Engineer: What surface of the target does this antibody Fv cover?

Analyst: A face of methionine--tRNA ligase made mostly of loops, with two adjacent lysines, a pair of tyrosines and a hydrophobic patch. All the structures and binding outcomes here are computed, and none is measured.

Engineer: The target sequence is: MSLLDFGDFAKLDIRVGLIVKAERVPGAKKLLHLEIDFGGDVKSCVAGLAEYYSHEELLNKMVAAVMNLKPRKMFGFESQVMLLAAIDRQDPSKVSLLIPDRPVQAGSKVT

The starting Fv, numbered sequentially along each chain, is: VH: QITLKESGPTLVKPTQTLTLTCTFSGFSLSFDRGPYSWIRQPPGKALEWLASIDYYDEKFYNPSLKSRLTVTKDTSKNQVVLTMTNMDPVDTATYYCARDILSGFDYWGQGTLVTVSS VL: DIQMTQSPSSLSTSVGDRVTITCRASQDIFHMRAWYQQKPGKAPKLLIYDAFILASGVASRFSGSGSGTDFTFTISSLQPEDVATYFCQQDIGYPDTFGQGTKLEIK

Predicted complex (target, then binder):
Amino acid sequence: MSLLDFGDFAKLDIRVGLIVKAERVPGAKKLLHLEIDFGGDVKSCVAGLAEYYSHEELLNKMVAAVMNLKPRKMFGFESQVMLLAAIDRQDPSKVSLLIPDRPVQAGSKVT
Amino acid sequence: QITLKESGPTLVKPTQTLTLTCTFSGFSLSFDRGPYSWIRQPPGKALEWLASIDYYDEKFYNPSLKSRLTVTKDTSKNQVVLTMTNMDPVDTATYYCARDILSGFDYWGQGTLVTVSS
Amino acid sequence: DIQMTQSPSSLSTSVGDRVTITCRASQDIFHMRAWYQQKPGKAPKLLIYDAFILASGVASRFSGSGSGTDFTFTISSLQPEDVATYFCQQDIGYPDTFGQGTKLEIK
Repeated sequence: MSLLDFGDFAKLDIRVGLIVKAERVPGAKKLLHLEIDFGGDVKSCVAGLAEYYSHEELLNKMVAAVMNLKPRKMFGFESQVMLLAAIDRQDPSKVSLLIPDRPVQAGSKVT
Repeated sequence: QITLKESGPTLVKPTQTLTLTCTFSGFSLSFDRGPYSWIRQPPGKALEWLASIDYYDEKFYNPSLKSRLTVTKDTSKNQVVLTMTNMDPVDTATYYCARDILSGFDYWGQGTLVTVSS
Repeated sequence: DIQMTQSPSSLSTSVGDRVTITCRASQDIFHMRAWYQQKPGKAPKLLIYDAFILASGVASRFSGSGSGTDFTFTISSLQPEDVATYFCQQDIGYPDTFGQGTKLEIK
């Protein structure tokens, strides 16, 4: 396992945002299309979360996302950000989104 | 320990309806989100996905078989049930239930061979 | 439907050899793909999911690689217990689709 310099970690732009739209992606098994507000700057996300979260359940949820990955197009939707989630060590079917413990404003940076 | 077990008839006549039950142990359908899937394998052939159901009871069917398939879930019995109408000899296969995670089916039942013949 | 084309259909090789099986999807499936081992009379066993991740209890000699539409399953050093049929699967869209399988035998 190689260790990273702090400067490498500092290259990530991770923020919290509010999910303002969530829908299943037509024709895809596990993909949801999300729109996430990062403080007046709305970004789209395509995430493989449909098995773990309903699109209704995600609406108005605060989530952590990586902001500076290269965008991808999936099933006709652009994915501009990537949500952060934990996968249970013992049961990989248990997936949990990372969320702020206490209220913070949309767009707040994660360090 | 998570286990899945298929149960139902092993011999069915053409035109009859097949009903298969998958019973889950080691987790609860009330908490595990699925999807829970039925997959078959004709002898010597590839796996063919049939149907899936999730914890919101949203159902997905193989388009080529959709008119013949019904999948239901009974959380109180921890069971998922497949019904397939108008059986034909070409439907002879081993039928599996399985649980799908991130990008793969992590748990499978042992399978049940269903033979369709006169 | 997303078609999965797997090759070869069969393979005979020696204990200790490196084994390579390939799969091609008819469209980009990103990392939403898996590999299974199936022994006669048994259900498939998940070996690799999410493109690269070994399932619990799977030996480190198994690996997955590749991207987009072309991807490869590798056994770094074939063992006697690896005699089985191997399948690829795309897990991105309905209907789920599988490769036709590769029957692996030892000379």

What comes of heavy-chain L102R in CDR-H3 with light-chain I92F in CDR-L3?

Analyst: The pair is predicted to improve binding and becomes the incumbent. Arginine keeps leucine's contact with target Y52, reaches I87 and moves a backbone hydrogen bond from K30 to Y52. Phenylalanine loses a backbone bond to target K29 but touches M74 as well as L31 and F75. Broader packing may explain the gain, though neither mutation is isolated.

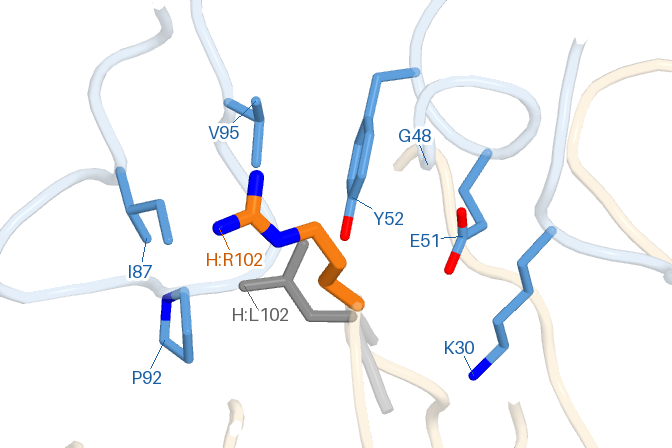
Heavy-chain L102R, old side chain gray and new orange, with target residues including K30, Y52 and I87 in blue. Dashes in these pictures mark polar contacts in a single prediction; a bond that most other predictions lack is treated as absent in the text.

Engineer: And heavy-chain R33K, Y56E and R102G with light-chain G93T?

Analyst: They are predicted to impair binding. In CDR-H1, lysine loses arginine's bonds to target Y52 and E57, while glycine in CDR-H3 gives up packing against Y52 and I87. The threonine's new bond to target G27 apparently cannot compensate.

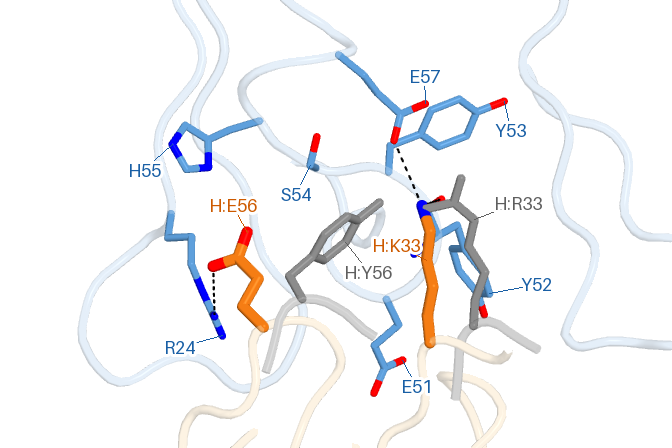
Heavy-chain Y56E and R33K near target R24, Y52 and E57.

Engineer: What about heavy-chain E58A, D100W and I101Y with light-chain D91H?

Analyst: This variant is predicted to impair binding severely. It has no reliable pose, so I can only infer that bulky rings poorly replace the two aspartates that pair with target K30.

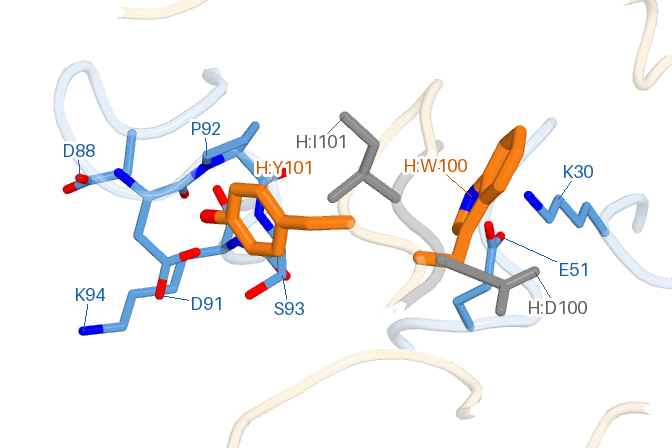
Heavy-chain I101Y and D100W, laid onto the earlier design's pose, near target K30, P92 and S93.

Engineer: Heavy-chain Y56E alone, in CDR-H2?

Analyst: Predicted binding is about unchanged, so the incumbent stays. The tyrosine's contacts with target Y53, S54 and E57 disappear, and the glutamate sits near target E56, a like charge. The contacts don't explain why this costs so little.

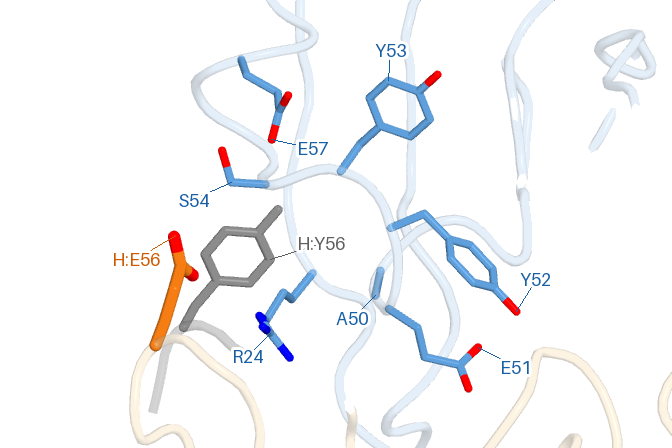
Heavy-chain Y56E beside target Y53, S54 and E57.

Engineer: How does heavy-chain R99Y in CDR-H3 fare?

Analyst: It is predicted to impair binding. Arginine forms a salt bridge with target D91 and a hydrogen bond with target S93. Neutral tyrosine holds neither, which probably accounts for the loss.

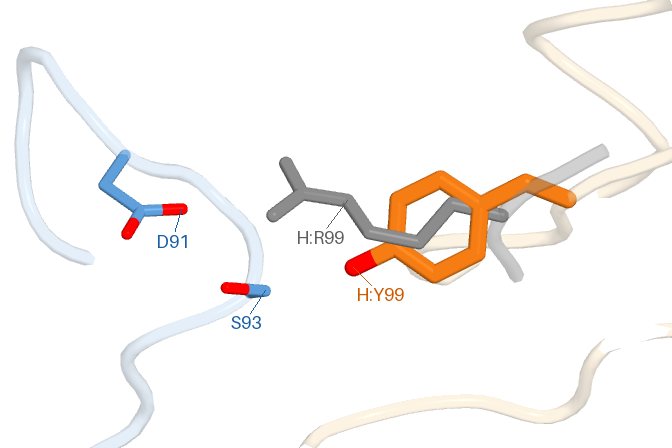
Heavy-chain R99Y with target D91 and S93.

Engineer: Take heavy-chain P35I, Y56E and F60Y with light-chain D91S.

Analyst: Together they are predicted to impair binding. Isoleucine in CDR-H1 touches target K29 instead of E51, and both CDR-H2 replacements bond to target R24. However, serine gives up the salt bridge to target K30 and only grazes it, while heavy-chain R99 loses its partners. Those losses may outweigh the gains.

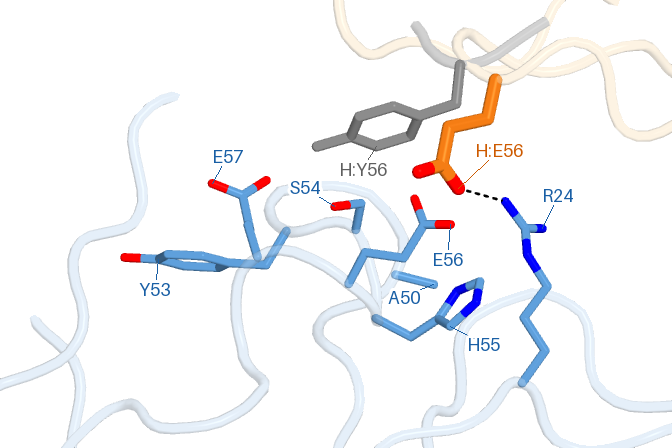
Heavy-chain Y56E near target R24, S54 and E56.

Engineer: What does light-chain Y94D do in CDR-L3?

Analyst: It is predicted to improve binding and is carried forward. Aspartate retains the tyrosine's contacts with target G27 and A28, adding hydrogen bonds to the A28 and K29 backbone and a salt bridge to K29. A short carboxylate seems well suited to gripping both loop and lysine, even though heavy-chain D100 loses its own bridge to that lysine.

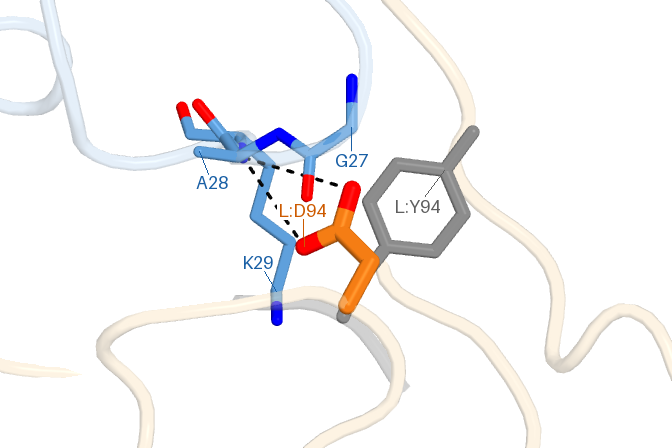
Light-chain Y94D against target G27, A28 and K29.

Engineer: Then light-chain D94E with heavy-chain R102G?

Analyst: The prediction is roughly level, and neither is kept. Glutamate preserves most of the loop contacts but not the bridge to target K29. Glycine sheds arginine's packing and bonds to target K30 through its backbone. New contacts from heavy-chain S52 and Y56 may compensate.

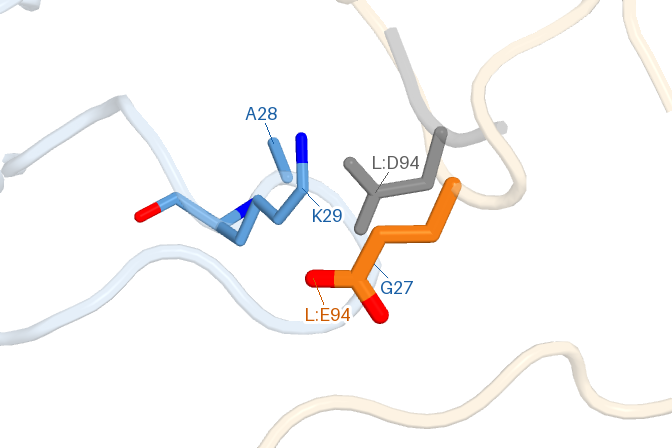
Light-chain D94E beside target G27, A28 and K29.

Engineer: Heavy-chain D54G and Y56S with light-chain D50S and D96M?

Analyst: These are predicted to impair binding greatly. In CDR-L3, methionine lies against target K29 but cannot replace aspartate's salt bridge. The tyrosine's hold on target S54 also goes, as does the bridge from heavy-chain D100 to target K30. Poorer charge pairing at both lysines is a plausible cause.

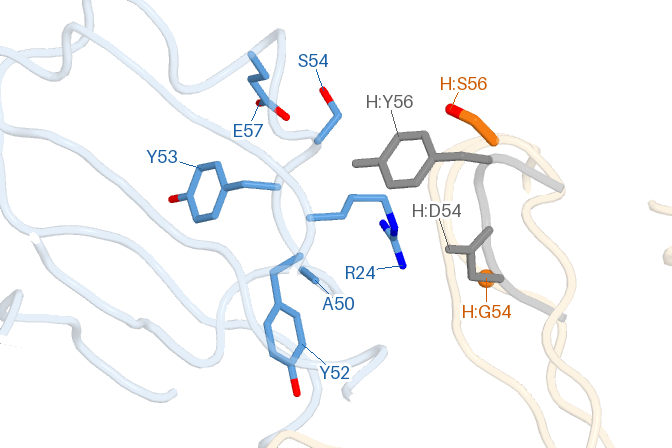
Heavy-chain Y56S and D54G near target R24 and S54.

Engineer: Suppose we combine heavy-chain Y56F and D100Q with light-chain G93F and D96Y.

Analyst: That is predicted to impair binding sharply, and no dependable pose emerges. Two acids that pair with target K29 and K30 in the incumbent are removed, which may be why.

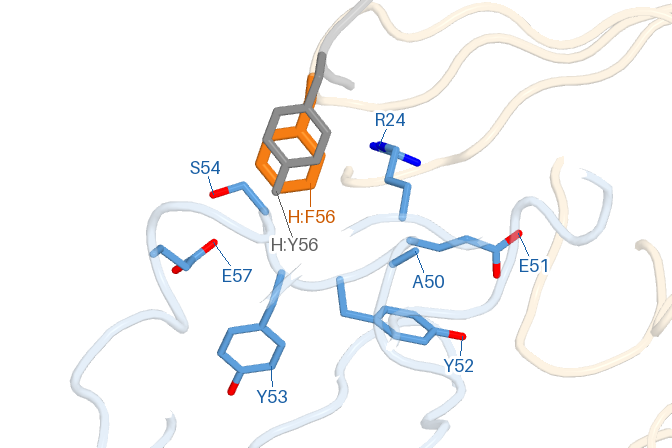
Heavy-chain Y56F with target Y53, S54 and E57.

Engineer: And heavy-chain E58G with I101V?

Analyst: Predicted binding hardly moves, leaving the incumbent in place. The CDR-H2 glutamate only brushes target R24, so there seems little to lose. In CDR-H3, valine reproduces isoleucine's backbone bond to target K30 and its packing against P92 and S93.

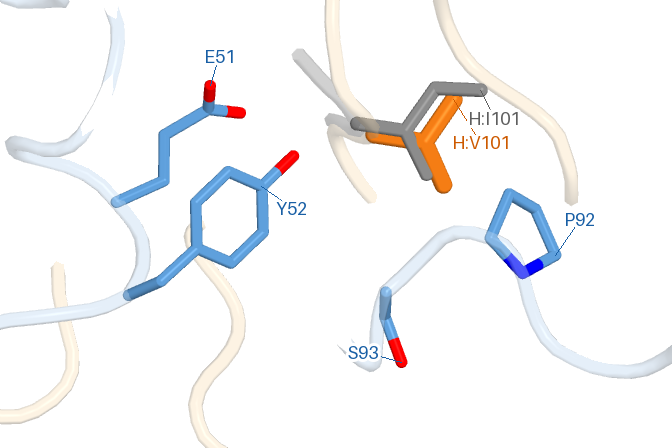
Heavy-chain I101V near target P92 and S93.

Engineer: What about light-chain D50F and D96A?

Analyst: The pair is predicted to impair binding. Phenylalanine in CDR-L2 makes fuller contact with target I87, but alanine abandons the salt bridge to target K29. The extra packing appears insufficient to cover that loss.

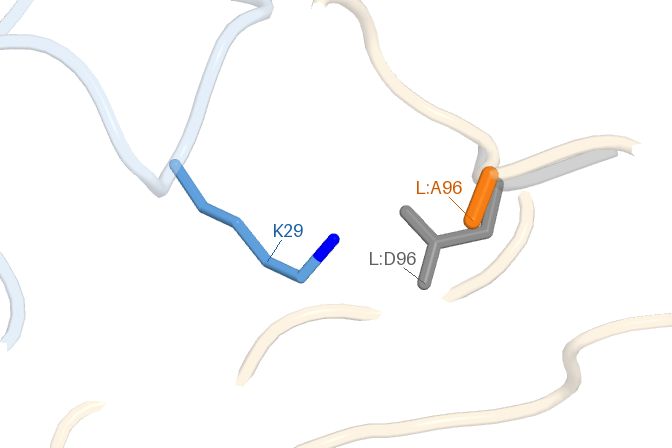
Light-chain D96A with target K29.

Engineer: Heavy-chain E58T, I101V and G104E with light-chain D96I?

Analyst: This set is predicted to impair binding markedly. Isoleucine offers target K29 packing without a countercharge. In CDR-H3, the glutamate finds no stable partner, and this time valine loses contact with target K30, P92 and S93. Both changes in contact could contribute.

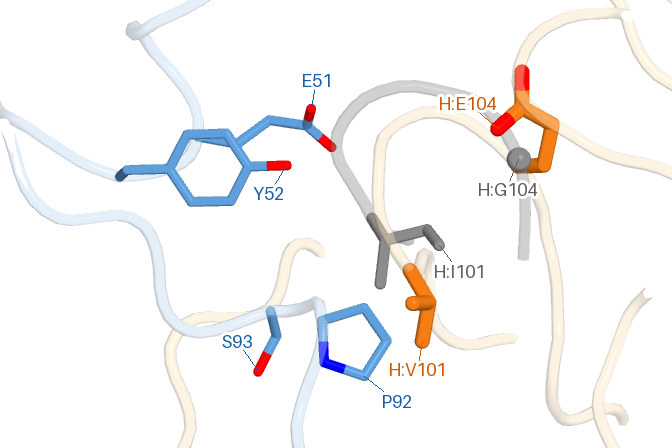
Heavy-chain I101V and G104E near target Y52, P92 and S93.

Engineer: How about heavy-chain G34K with light-chain F92L?

Analyst: They are predicted to impair binding. The CDR-H1 lysine gains a hydrogen bond to target S93, while leucine keeps target L31 and F75 but misses M74. That fits a preference for an aromatic ring on this patch, although the lysine may share responsibility.

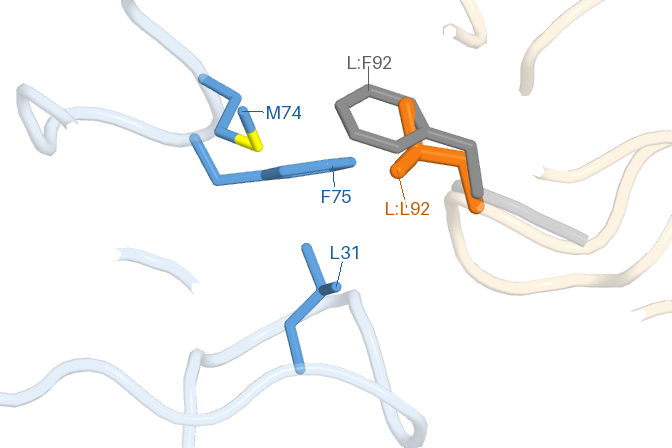
Light-chain F92L against target L31, M74 and F75.

Engineer: Heavy-chain F60Y and R102K with light-chain D94Y and D96E?

Analyst: The combination is predicted to impair binding heavily, with no trustworthy pose. Both aspartates that bridge to target K29 are replaced, a likely cause that cannot be separated from the other mutations.

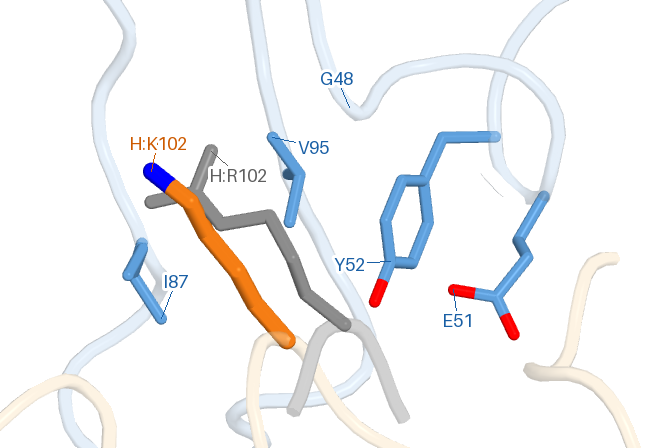
Heavy-chain R102K near target G48, Y52 and I87.

Engineer: And heavy-chain F60Y by itself?

Analyst: It leaves predicted binding about the same and isn't adopted. The CDR-H2 ring still rests against target K29, and a hydrogen bond replaces packing at target R24, apparently an even exchange.

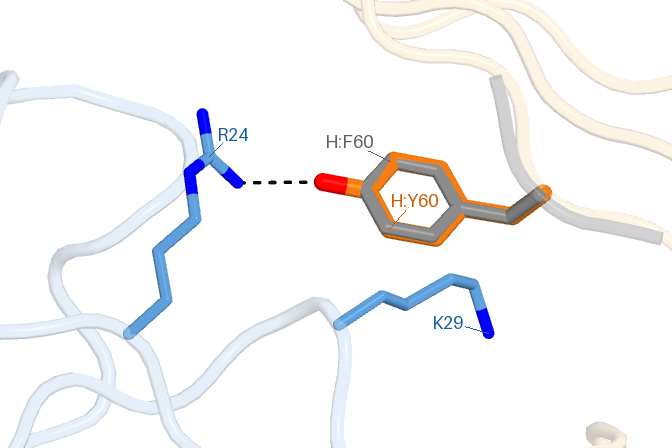
Heavy-chain F60Y with target R24 and K29.

Engineer: What of heavy-chain P35I and F60Y with light-chain H31N and D91S?

Analyst: This variant is predicted to improve binding and becomes the incumbent. Isoleucine keeps proline's contact with target E51 and adds K30, tyrosine bonds to target R24, and serine replaces the salt bridge to K30 with a hydrogen bond. Light-chain position 31, in CDR-L1, makes no lasting contact either way.

Three of these mutations also appear in an earlier losing variant. Here light-chain D94 and N31 are present and heavy-chain Y56 is retained, so context seems to matter, and no single mutation earns the credit.

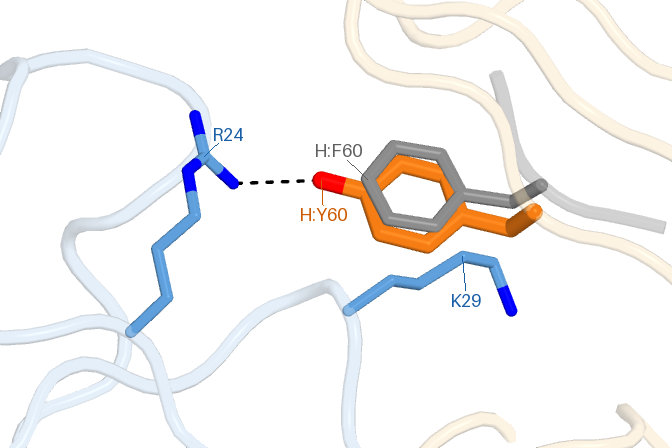
Heavy-chain F60Y beside target R24 and K29.

Engineer: Heavy-chain Y56F with light-chain D96L?

Analyst: That is predicted to impair binding strongly. Phenylalanine keeps the packing against target Y53 and S54 but loses the hydrogen bond to S54. Leucine touches target K29 without pairing with its charge, and light-chain S91 loses its bond to target K30. Since heavy-chain Y56E alone is tolerated earlier, I suspect the missing aspartate.

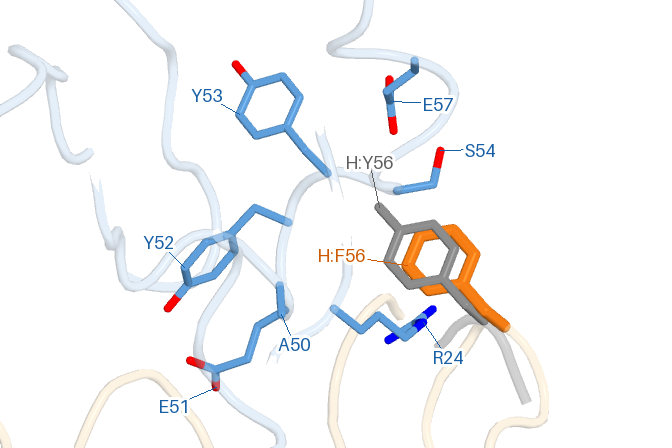
Heavy-chain Y56F near target Y53 and S54.

Engineer: Which design comes out best overall?

Analyst: The one carrying heavy-chain P35I, F60Y and L102R with light-chain H31N, D91S, I92F and Y94D. Together these are predicted to improve binding greatly over the start, with a confidently modelled interface.

Its sequence is: VH: QITLKESGPTLVKPTQTLTLTCTFSGFSLSFDRGIYSWIRQPPGKALEWLASIDYYDEKYYNPSLKSRLTVTKDTSKNQVVLTMTNMDPVDTATYYCARDIRSGFDYWGQGTLVTVSS VL: DIQMTQSPSSLSTSVGDRVTITCRASQDIFNMRAWYQQKPGKAPKLLIYDAFILASGVASRFSGSGSGTDFTFTISSLQPEDVATYFCQQSFGDPDTFGQGTKLEIK

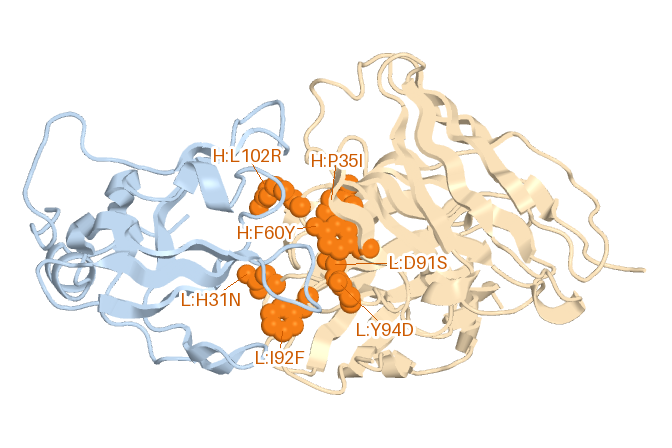
The whole final complex, target pale blue and binder pale orange, with side chains that differ from the start as orange spheres.

Engineer: So what does this target want from a binder?

Analyst: The predictions favor short acidic side chains around target K29, at light-chain positions 94 and 96. Aspartate at 94 is supported by a single mutation. Every variant replacing it at 96 fares worse, although each carries other changes. Target K30 is served by heavy-chain D100 and, in the final context, a small polar serine at light-chain 91 and isoleucine at heavy-chain 35.

They also favor phenylalanine at light-chain 92 across target L31, M74 and F75, and arginine over tyrosine at heavy-chain 99, though that arginine's contacts do not persist in the final design. Heavy-chain R102 packs against target I87 and P92, but this position, like heavy-chain 56, 58 and 101, tolerates some substitution. Above all, the predictions argue against trading the acids around the two lysines for hydrophobic or bulky side chains.